# Substitutions at a nanobody interface with a UvrD-like helicase domain

## The starting interface

The starting design was a nanobody (VHH) seated against a largely helical patch of a UvrD-like helicase C-terminal domain-containing protein from Actinomycetes. All structures and binding outcomes described here were predicted by computation, and none was measured in an assay.

Target sequence: MRSSGIVPWDLAVTPTALTDATVQAVQRLQQRWSSGTVGVIAPEARIAGLRAALNSVPVLTATQFKGLEWDATVLVDPDGIAGEPRGWNGLYVALTRCTQELGQIRVV

Starting nanobody: QVQLVESGGGLVQAGGSLRLSCAASGSVSNILSTGWYRQAPGKERELVAAIRSTDGKTYYADSVKGRFTISRDNAKNTVYLQMNSLKPEDTAVYYCAAIDRTSLEIYWGQGTQVTVSS

The predicted pose of the binder on its target:
């Protein structure tokens, strides 16, 4: 369980706002966890666009995550992650691994 | 918020079949995905099968492909695991789990024992 005590947060955005919202969330997390690691987990289809906007942090699929432990993790489009061949297991790993802060950005 | 109740476990001979049920109640509209996990004594809990709530897309672990089938009855808010051609290595406590889309919490059932005798 997360040692920071920060409750997981949830942000719902439109498709056109997704990349900008993710960039802003990562920037805030990098400031809060300036001595730590911040990363993004997203569905395969969104990886290229997010990497183009986020060159300072890892952007991985749930299967690429492989049980890494970051201080802060942003789950982008968790419904899309769950639709990938191994996405449920990847979501389970991401949700149950210890991180300091966890949040999601959902597309509505 | 979401309560999960498993049923259908038991003792069966190798080659036999069982059907597990996972009945969900509470805030069931928020379930992103429902999965079946199993845990044998002294082993880590492992994902067996999962079904996505929005479109019914399924996943199976390689060890159970072709033998197990996950399905969903939306009218009853129940997810099933049909287990055919059971082997002694399938012996475990089987847990139903669901992810809440909004809170990101994982809800677990109490578990149901499946024992496959050789």
């Amino acid at each position: 369980m997360r040692s920071s005590g920060i409750v997981p947060w949830d942000l719902a955005v439109t498709p056109t706002a997704l990349t900008d919202a993710t960039v802003q969330a990562v920037q805030r997390l990098q400031q809060r966890w300036s001595s730590g690691t911040v990363g993004v987990i997203a569905p395969e289809a969104r990886i290229a666009g997010l990497r183009a906007a986020l060159n300072s942090v890892p952007v991985l699929t749930a299967t690429q995550f492989k049980g890494l432990e970051w201080d802060a993790t942003v789950l982008v489009d968790p419904d899309g992650i769950a639709g990938e061949p191994r996405g449920w297991n990847g979501l389970y790993v991401a949700l149950t691994r210890c991180t300091q802060e966890l949040g999601q950005i959902r597309v509505v | 918020q979401v309560q999960l109740v498993e049923s259908g476990g038991g003792l069966v001979q190798a080659g036999g079949s069982l059907r597990l049920s996972c009945a969900a109640s509470g805030s069931v509209s928020n379930i992103l995905s429902t999965g079946w996990y199993r845990q044998a004594p002294g082993k880590e809990r492992e994902l067996v099968a999962a079904i996505r709530s929005t479109d019914g897309k399924t996943y199976y672990a390689d060890s159970v492909k072709g033998r197990f089938t996950i399905s969903r009855d939306n009218a009853k808010n129940t997810v099933y695991l049909q287990m055919n051609s059971l082997k002694p290595e399938d012996t475990a406590v089987y847990y139903c789990a669901a992810i809440d889309r909004t809170s990101l919490e994982i809800y677990w059932g109490q578990g149901t024992q499946v024992t496959v005798s050789s």

Residues are numbered sequentially along each chain, not by an antibody scheme. The nanobody used its framework and all three binding loops (CDRs), surrounding target Trp88 with Ser33, Tyr37, Leu47, Ala50 and Ile99. CDR1 rested on target Pro78 and Asp79, CDR2 extended toward target Arg86, and CDR3 covered a group of target leucines.

Each variant carried one nanobody substitution and was compared with the incumbent, the best design up to that point.

## The rim around target Asp79 and Arg86

With tryptophan in place of Tyr59 in CDR2, the modelled interface improved. Tyrosine had rested against target Arg86, and the larger ring also reached target Pro85. Elsewhere, binder Ala97 met target Trp88, while binder Tyr37 lost contact with target Tyr92. This variant became the incumbent.

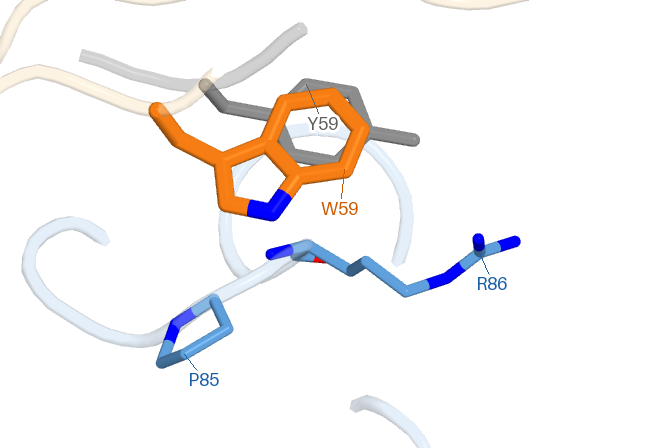
Tryptophan (orange) in place of Tyr59 (gray), with target Pro85 and Arg86 (blue). In every panel, a dashed line is a polar contact in that particular model; some don't hold up in repeat predictions, and the text doesn't count them.

Glutamate in place of Leu32 in CDR1 made the modelled interface deteriorate sharply. Leucine had lain against target Pro78 and Asp79, whereas the variant could not be placed reliably. A negative charge beside that aspartate was plausibly unfavorable.

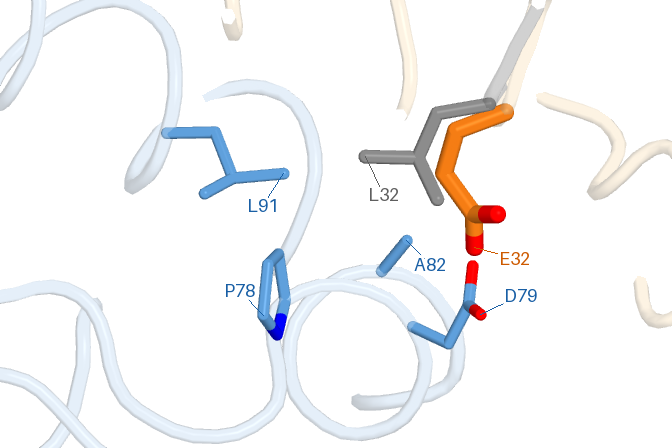
Glutamate in place of Leu32, overlaid on the earlier pose, with target Pro78 and Asp79.

The modelled interface deteriorated with glutamate in place of Thr102 in CDR3. Threonine had only grazed target Asp10 and Gln104, yet the variant had no dependable binding geometry. Repulsion from the aspartate may have contributed.

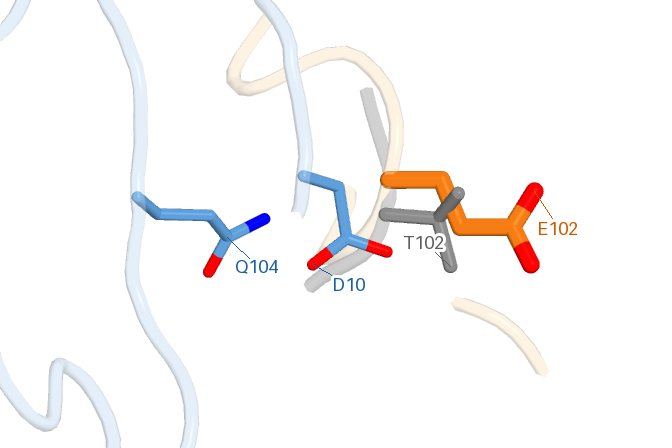
Glutamate in place of Thr102, with target Asp10 and Gln104.

Lysine in place of Arg52 in CDR2 caused the modelled interface to deteriorate. Arginine had hydrogen-bonded to the backbone of target Asp79 and lain along target Ala82 and Gly83. The variant's placement was uncertain, suggesting that positive charge alone could not stand in for arginine.

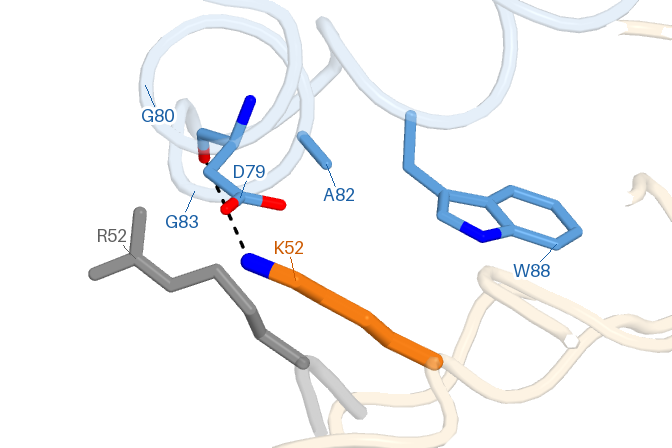
Lysine in place of Arg52, with target Asp79, Ala82 and Gly83.

Tyrosine in place of Leu32 brought a large deterioration in the modelled interface. Leucine's fit against target Pro78 and Asp79 gave way to an uncertain arrangement. A broad, rigid ring may have been the wrong shape for this spot.

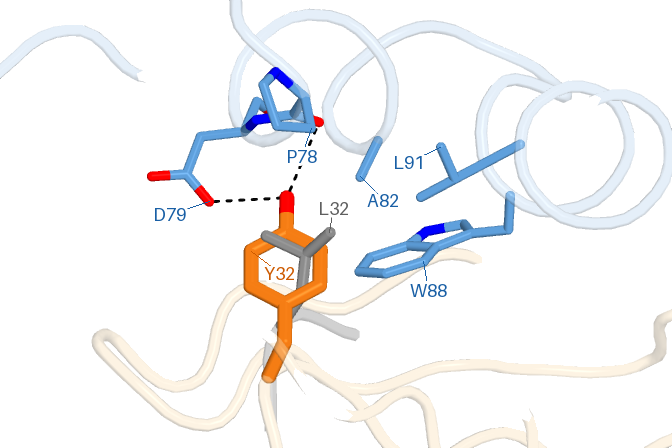
Tyrosine in place of Leu32, with target Pro78, Asp79 and Ala82.

## The hydrophobic face and adjoining CDR1

With lysine in place of Ser33 in CDR1, the modelled interface deteriorated severely. The small serine had sat directly against target Trp88, where a long, charged side chain probably lacked both room and access to water. No credible complex emerged.

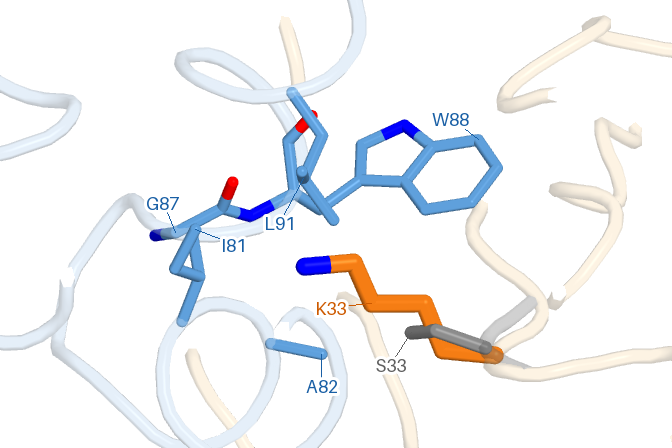
Lysine in place of Ser33, overlaid on the earlier pose, with target Trp88 and Leu91.

Alanine in place of Leu32 made the modelled interface deteriorate greatly, leaving the nanobody without a well-defined position. A methyl group presumably could not fill the space that leucine had occupied beside target Pro78 and Asp79, so being nonpolar appeared insufficient.

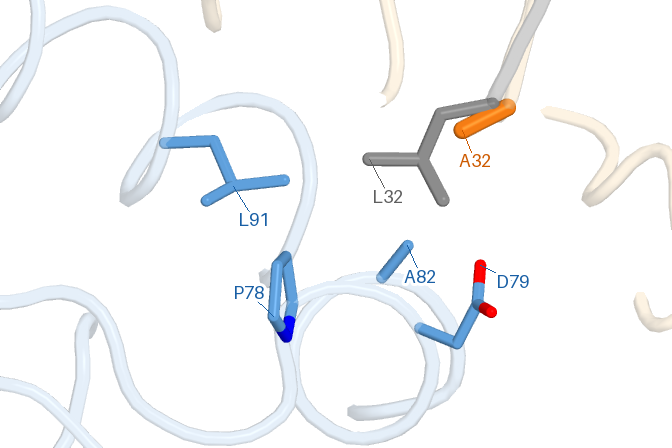
Alanine in place of Leu32, overlaid on the earlier pose, with target Pro78 and Asp79.

The modelled interface deteriorated sharply with phenylalanine in place of Ile99 in CDR3. Isoleucine had nestled among target Trp88, Leu91 and Leu95. The variant could not be positioned with confidence, perhaps because the ring, although hydrophobic, was too bulky for that recess.

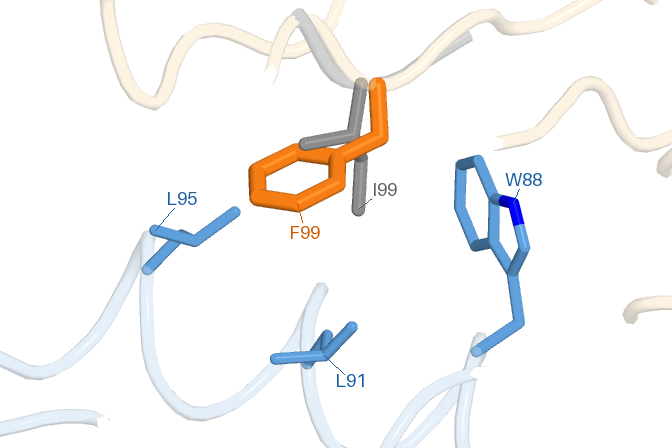
Phenylalanine in place of Ile99, with target Trp88, Leu91 and Leu95.

When glycine stood in place of Thr34 in CDR1, the modelled interface deteriorated and the docking became uncertain. Threonine had merely brushed target Trp88, so direct contacts explained little. Glycine may have loosened the backbone supporting binder Leu32 and Ser33.

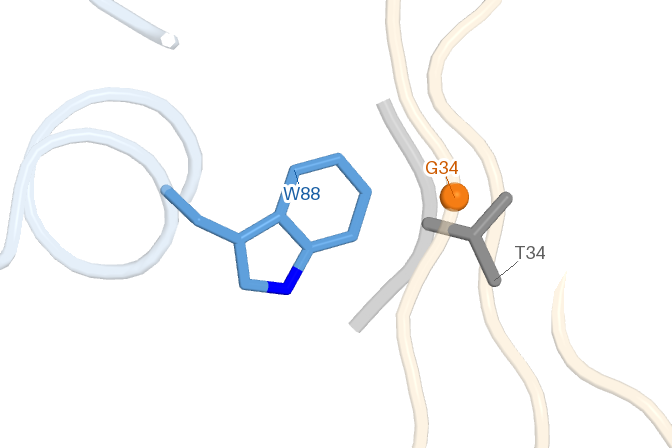
Glycine in place of Thr34, with target Trp88.

Tyrosine in place of Leu104 in CDR3 produced a severe deterioration of the modelled interface. Leucine had fitted among target Leu75, Leu95, Leu102 and Gln104, but no reliable arrangement was found for the variant. This mostly aliphatic pocket probably accommodated a larger, hydroxyl-bearing ring poorly.

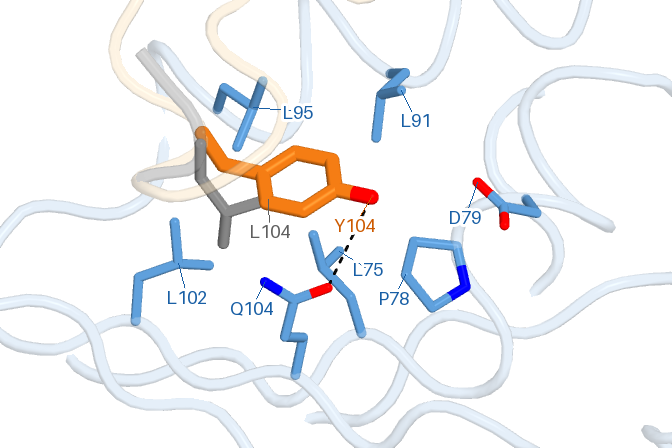
Tyrosine in place of Leu104, with target Leu75, Leu95, Leu102 and Gln104.

With asparagine in place of Leu32, the modelled interface deteriorated steeply, and no trustworthy contacts could be assigned. Asparagine is near leucine in size but polar, which suggested that the contact with target Pro78 and Asp79 depended on nonpolar surface as well as volume.

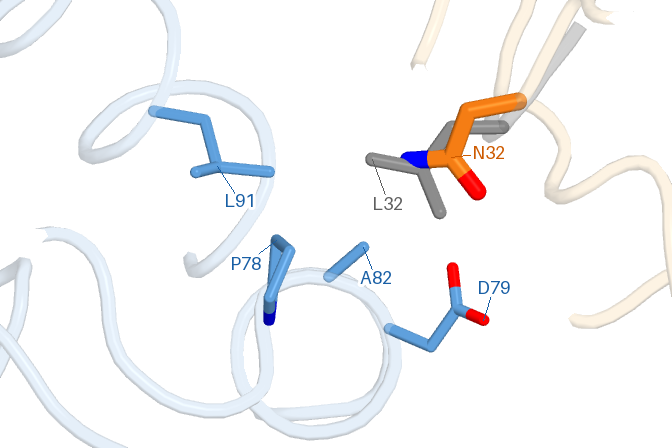
Asparagine in place of Leu32, with target Pro78, Asp79, Ala82 and Leu91.

Valine in place of Ile99 led the modelled interface to deteriorate greatly. Removing a single carbon from the side chain facing target Trp88, Leu91 and Leu95 left the complex poorly defined. Together with the phenylalanine result, this implied a narrow tolerance for size and shape.

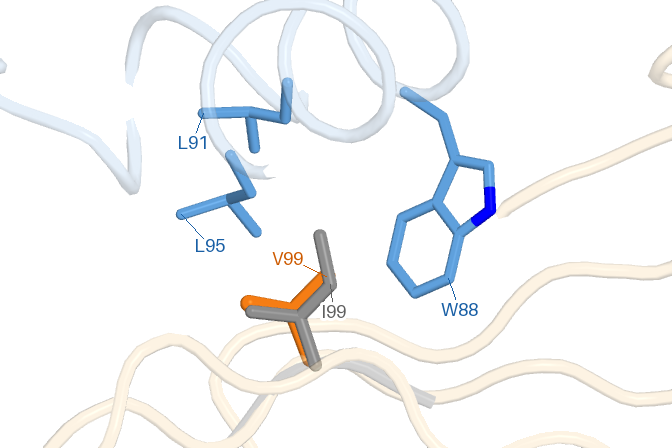
Valine in place of Ile99, with target Trp88, Leu91 and Leu95.

## CDR2 and CDR1 along target Pro78 to Arg86

The modelled interface improved with lysine in place of Thr54 in CDR2, and the substitution was carried forward. Both side chains made only glancing contact with target Asp79, so the contacts did not explain the gain. Longer-range attraction between opposite charges was one possibility.

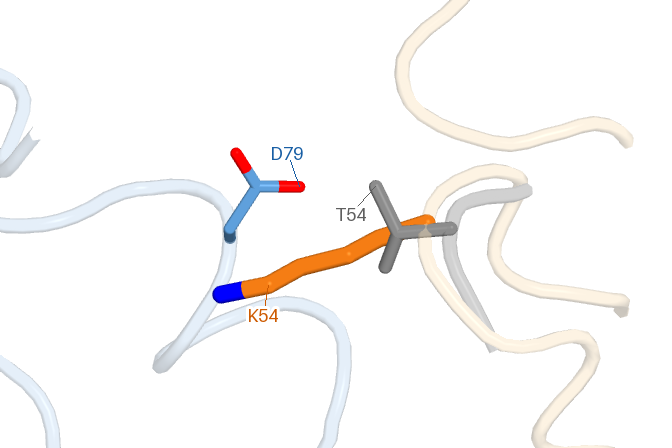
Lysine in place of Thr54, with target Asp79.

Proline in place of Arg52 improved the modelled interface greatly. It kept the contacts with target Ala82 and Gly83 but gave up the hydrogen bond to the backbone of target Asp79. Meanwhile, binder Lys54 formed a salt bridge with that aspartate, and binder Leu32 reached target Ala82. Binder Lys57 exchanged its packing and side-chain hydrogen bond with target Gly83 for a hydrogen bond between their backbones.

The compact, rigid proline may have let the loop settle into a shape that served its neighbors better. The new incumbent carried Pro52, Lys54 and Trp59.

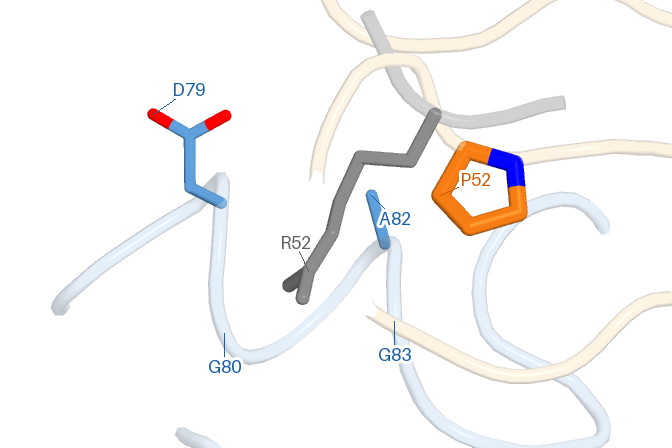
Proline in place of Arg52, with target Asp79, Ala82 and Gly83.

Tyrosine in place of Trp59, a return to the starting residue, left the modelled interface essentially unchanged. In the incumbent, tryptophan rested only on target Arg86. Tyrosine touched target Pro85 as well, while binder Leu32 lost a contact with target Leu91. Tryptophan was retained, although its earlier advantage seemed to depend on the surrounding loop.

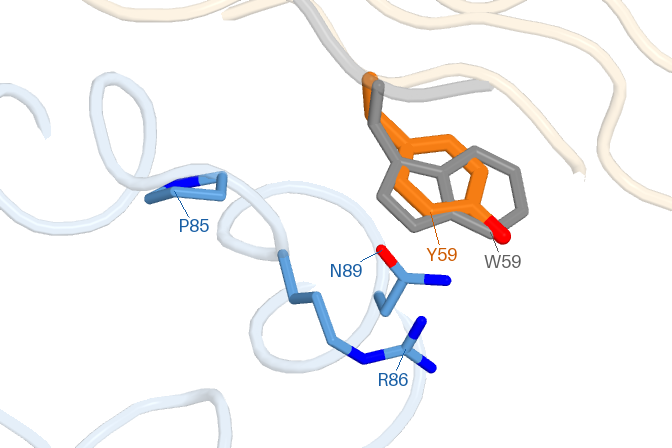
Tyrosine in place of Trp59, with target Pro85, Arg86 and Asn89.

With glutamine in place of Leu32, the modelled interface deteriorated sharply. Leucine by then contacted target Pro78, Asp79, Ala82 and Leu91, and the variant had no convincing placement. As with asparagine, a polar amide appeared ill suited to this largely nonpolar patch.

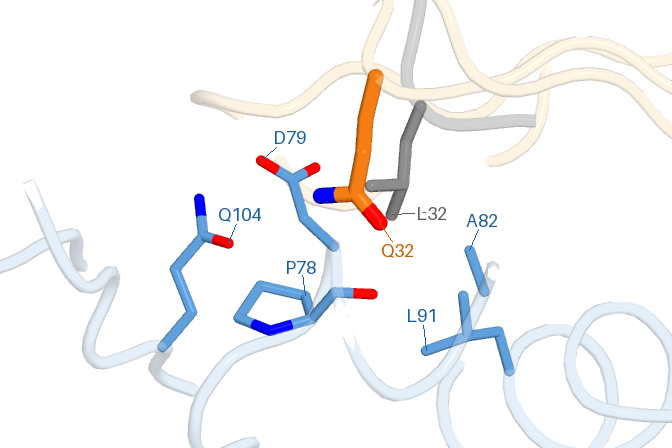
Glutamine in place of Leu32, with target Pro78, Asp79, Ala82 and Leu91.

Aspartate in place of Pro52 resulted in a large deterioration of the modelled interface. Proline had lain against target Ala82 and Gly83, but the variant's position was unresolved. Aspartate removed the ring's backbone constraint and probably brought negative charge near target Asp79, either of which could have been costly.

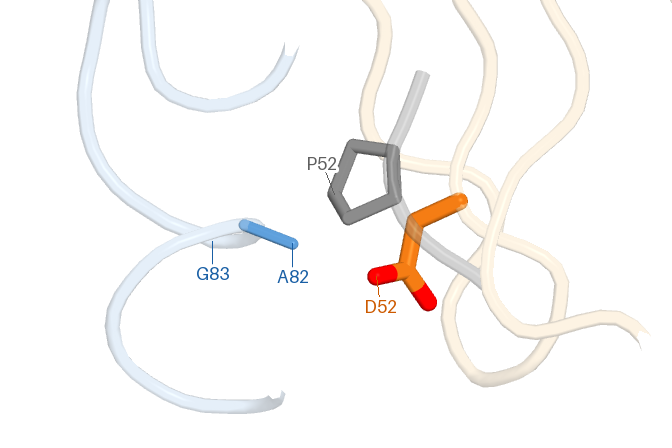
Aspartate in place of Pro52, with target Ala82 and Gly83.

The modelled interface held about level with glutamine in place of Lys54, and the incumbent stood. Glutamine still leaned on target Asp79 but formed no salt bridge, and binder Leu32 lost touch with target Leu91. A long polar side chain may therefore have mattered more here than the charge itself.

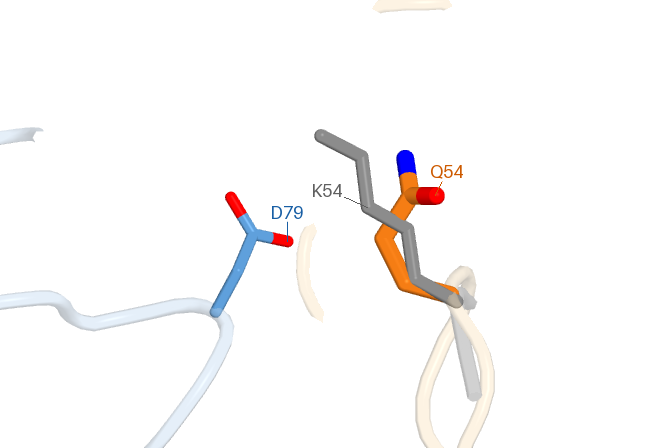
Glutamine in place of Lys54, with target Asp79.

## CDR3 in the leucine-lined pocket

Valine in place of Leu104 made the modelled interface deteriorate severely. The shorter side chain kept leucine's contacts with target Pro8, Leu95 and Leu102 but no longer reached target Leu75 or Gln104. Binder Ile106 also parted from target Leu95, binder Leu32 parted from target Ala82, and binder Arg101 came close to the like charge of target Arg106. Since both tyrosine and valine fared poorly, the pocket appeared closely matched to leucine.

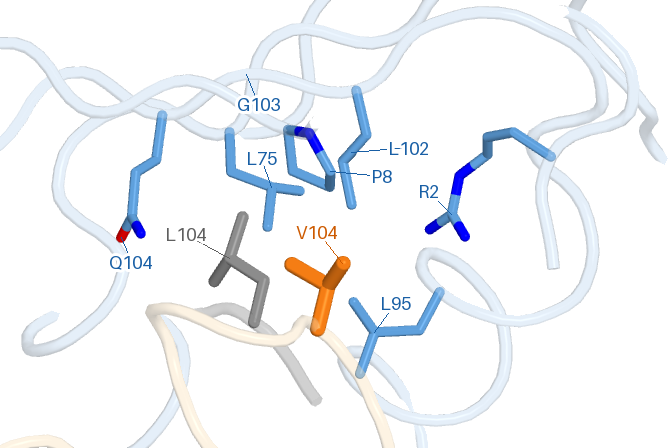
Valine in place of Leu104, with target Pro8, Leu75, Leu95, Leu102 and Gln104.

## The interface as a whole

The best design combined proline in place of Arg52, lysine in place of Thr54 and tryptophan in place of Tyr59, all in CDR2. Its modelled interface was greatly improved over the start and was predicted with confidence.

Final nanobody: QVQLVESGGGLVQAGGSLRLSCAASGSVSNILSTGWYRQAPGKERELVAAIPSKDGKTWYADSVKGRFTISRDNAKNTVYLQMNSLKPEDTAVYYCAAIDRTSLEIYWGQGTQVTVSS

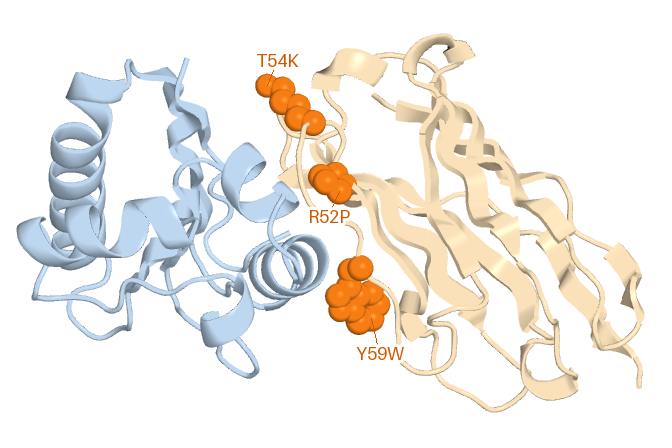
The final complex, with the target pale blue, the nanobody pale orange and the side chains that differ from the start as orange spheres.

The predictions favored a binder built on closely fitted aliphatic side chains: Leu32 against target Pro78, Ala82 and Leu91, Ile99 among target Trp88, Leu91 and Leu95, and Leu104 in the leucine-lined pocket. They also favored a small serine at binder position 33, against target Trp88. Binder Tyr37 hydrogen-bonded to that tryptophan, and binder Arg101 formed a salt bridge with target Asp79, although neither binder position was varied.

Along the rim, the predictions favored proline at binder position 52, a long polar residue such as lysine or glutamine at 54, and either tryptophan or tyrosine at 59. They disfavored larger, smaller or more polar replacements at the aliphatic anchors, lysine at binder position 33 or 52, glycine at 34, and acidic side chains near target Asp79 or Asp10.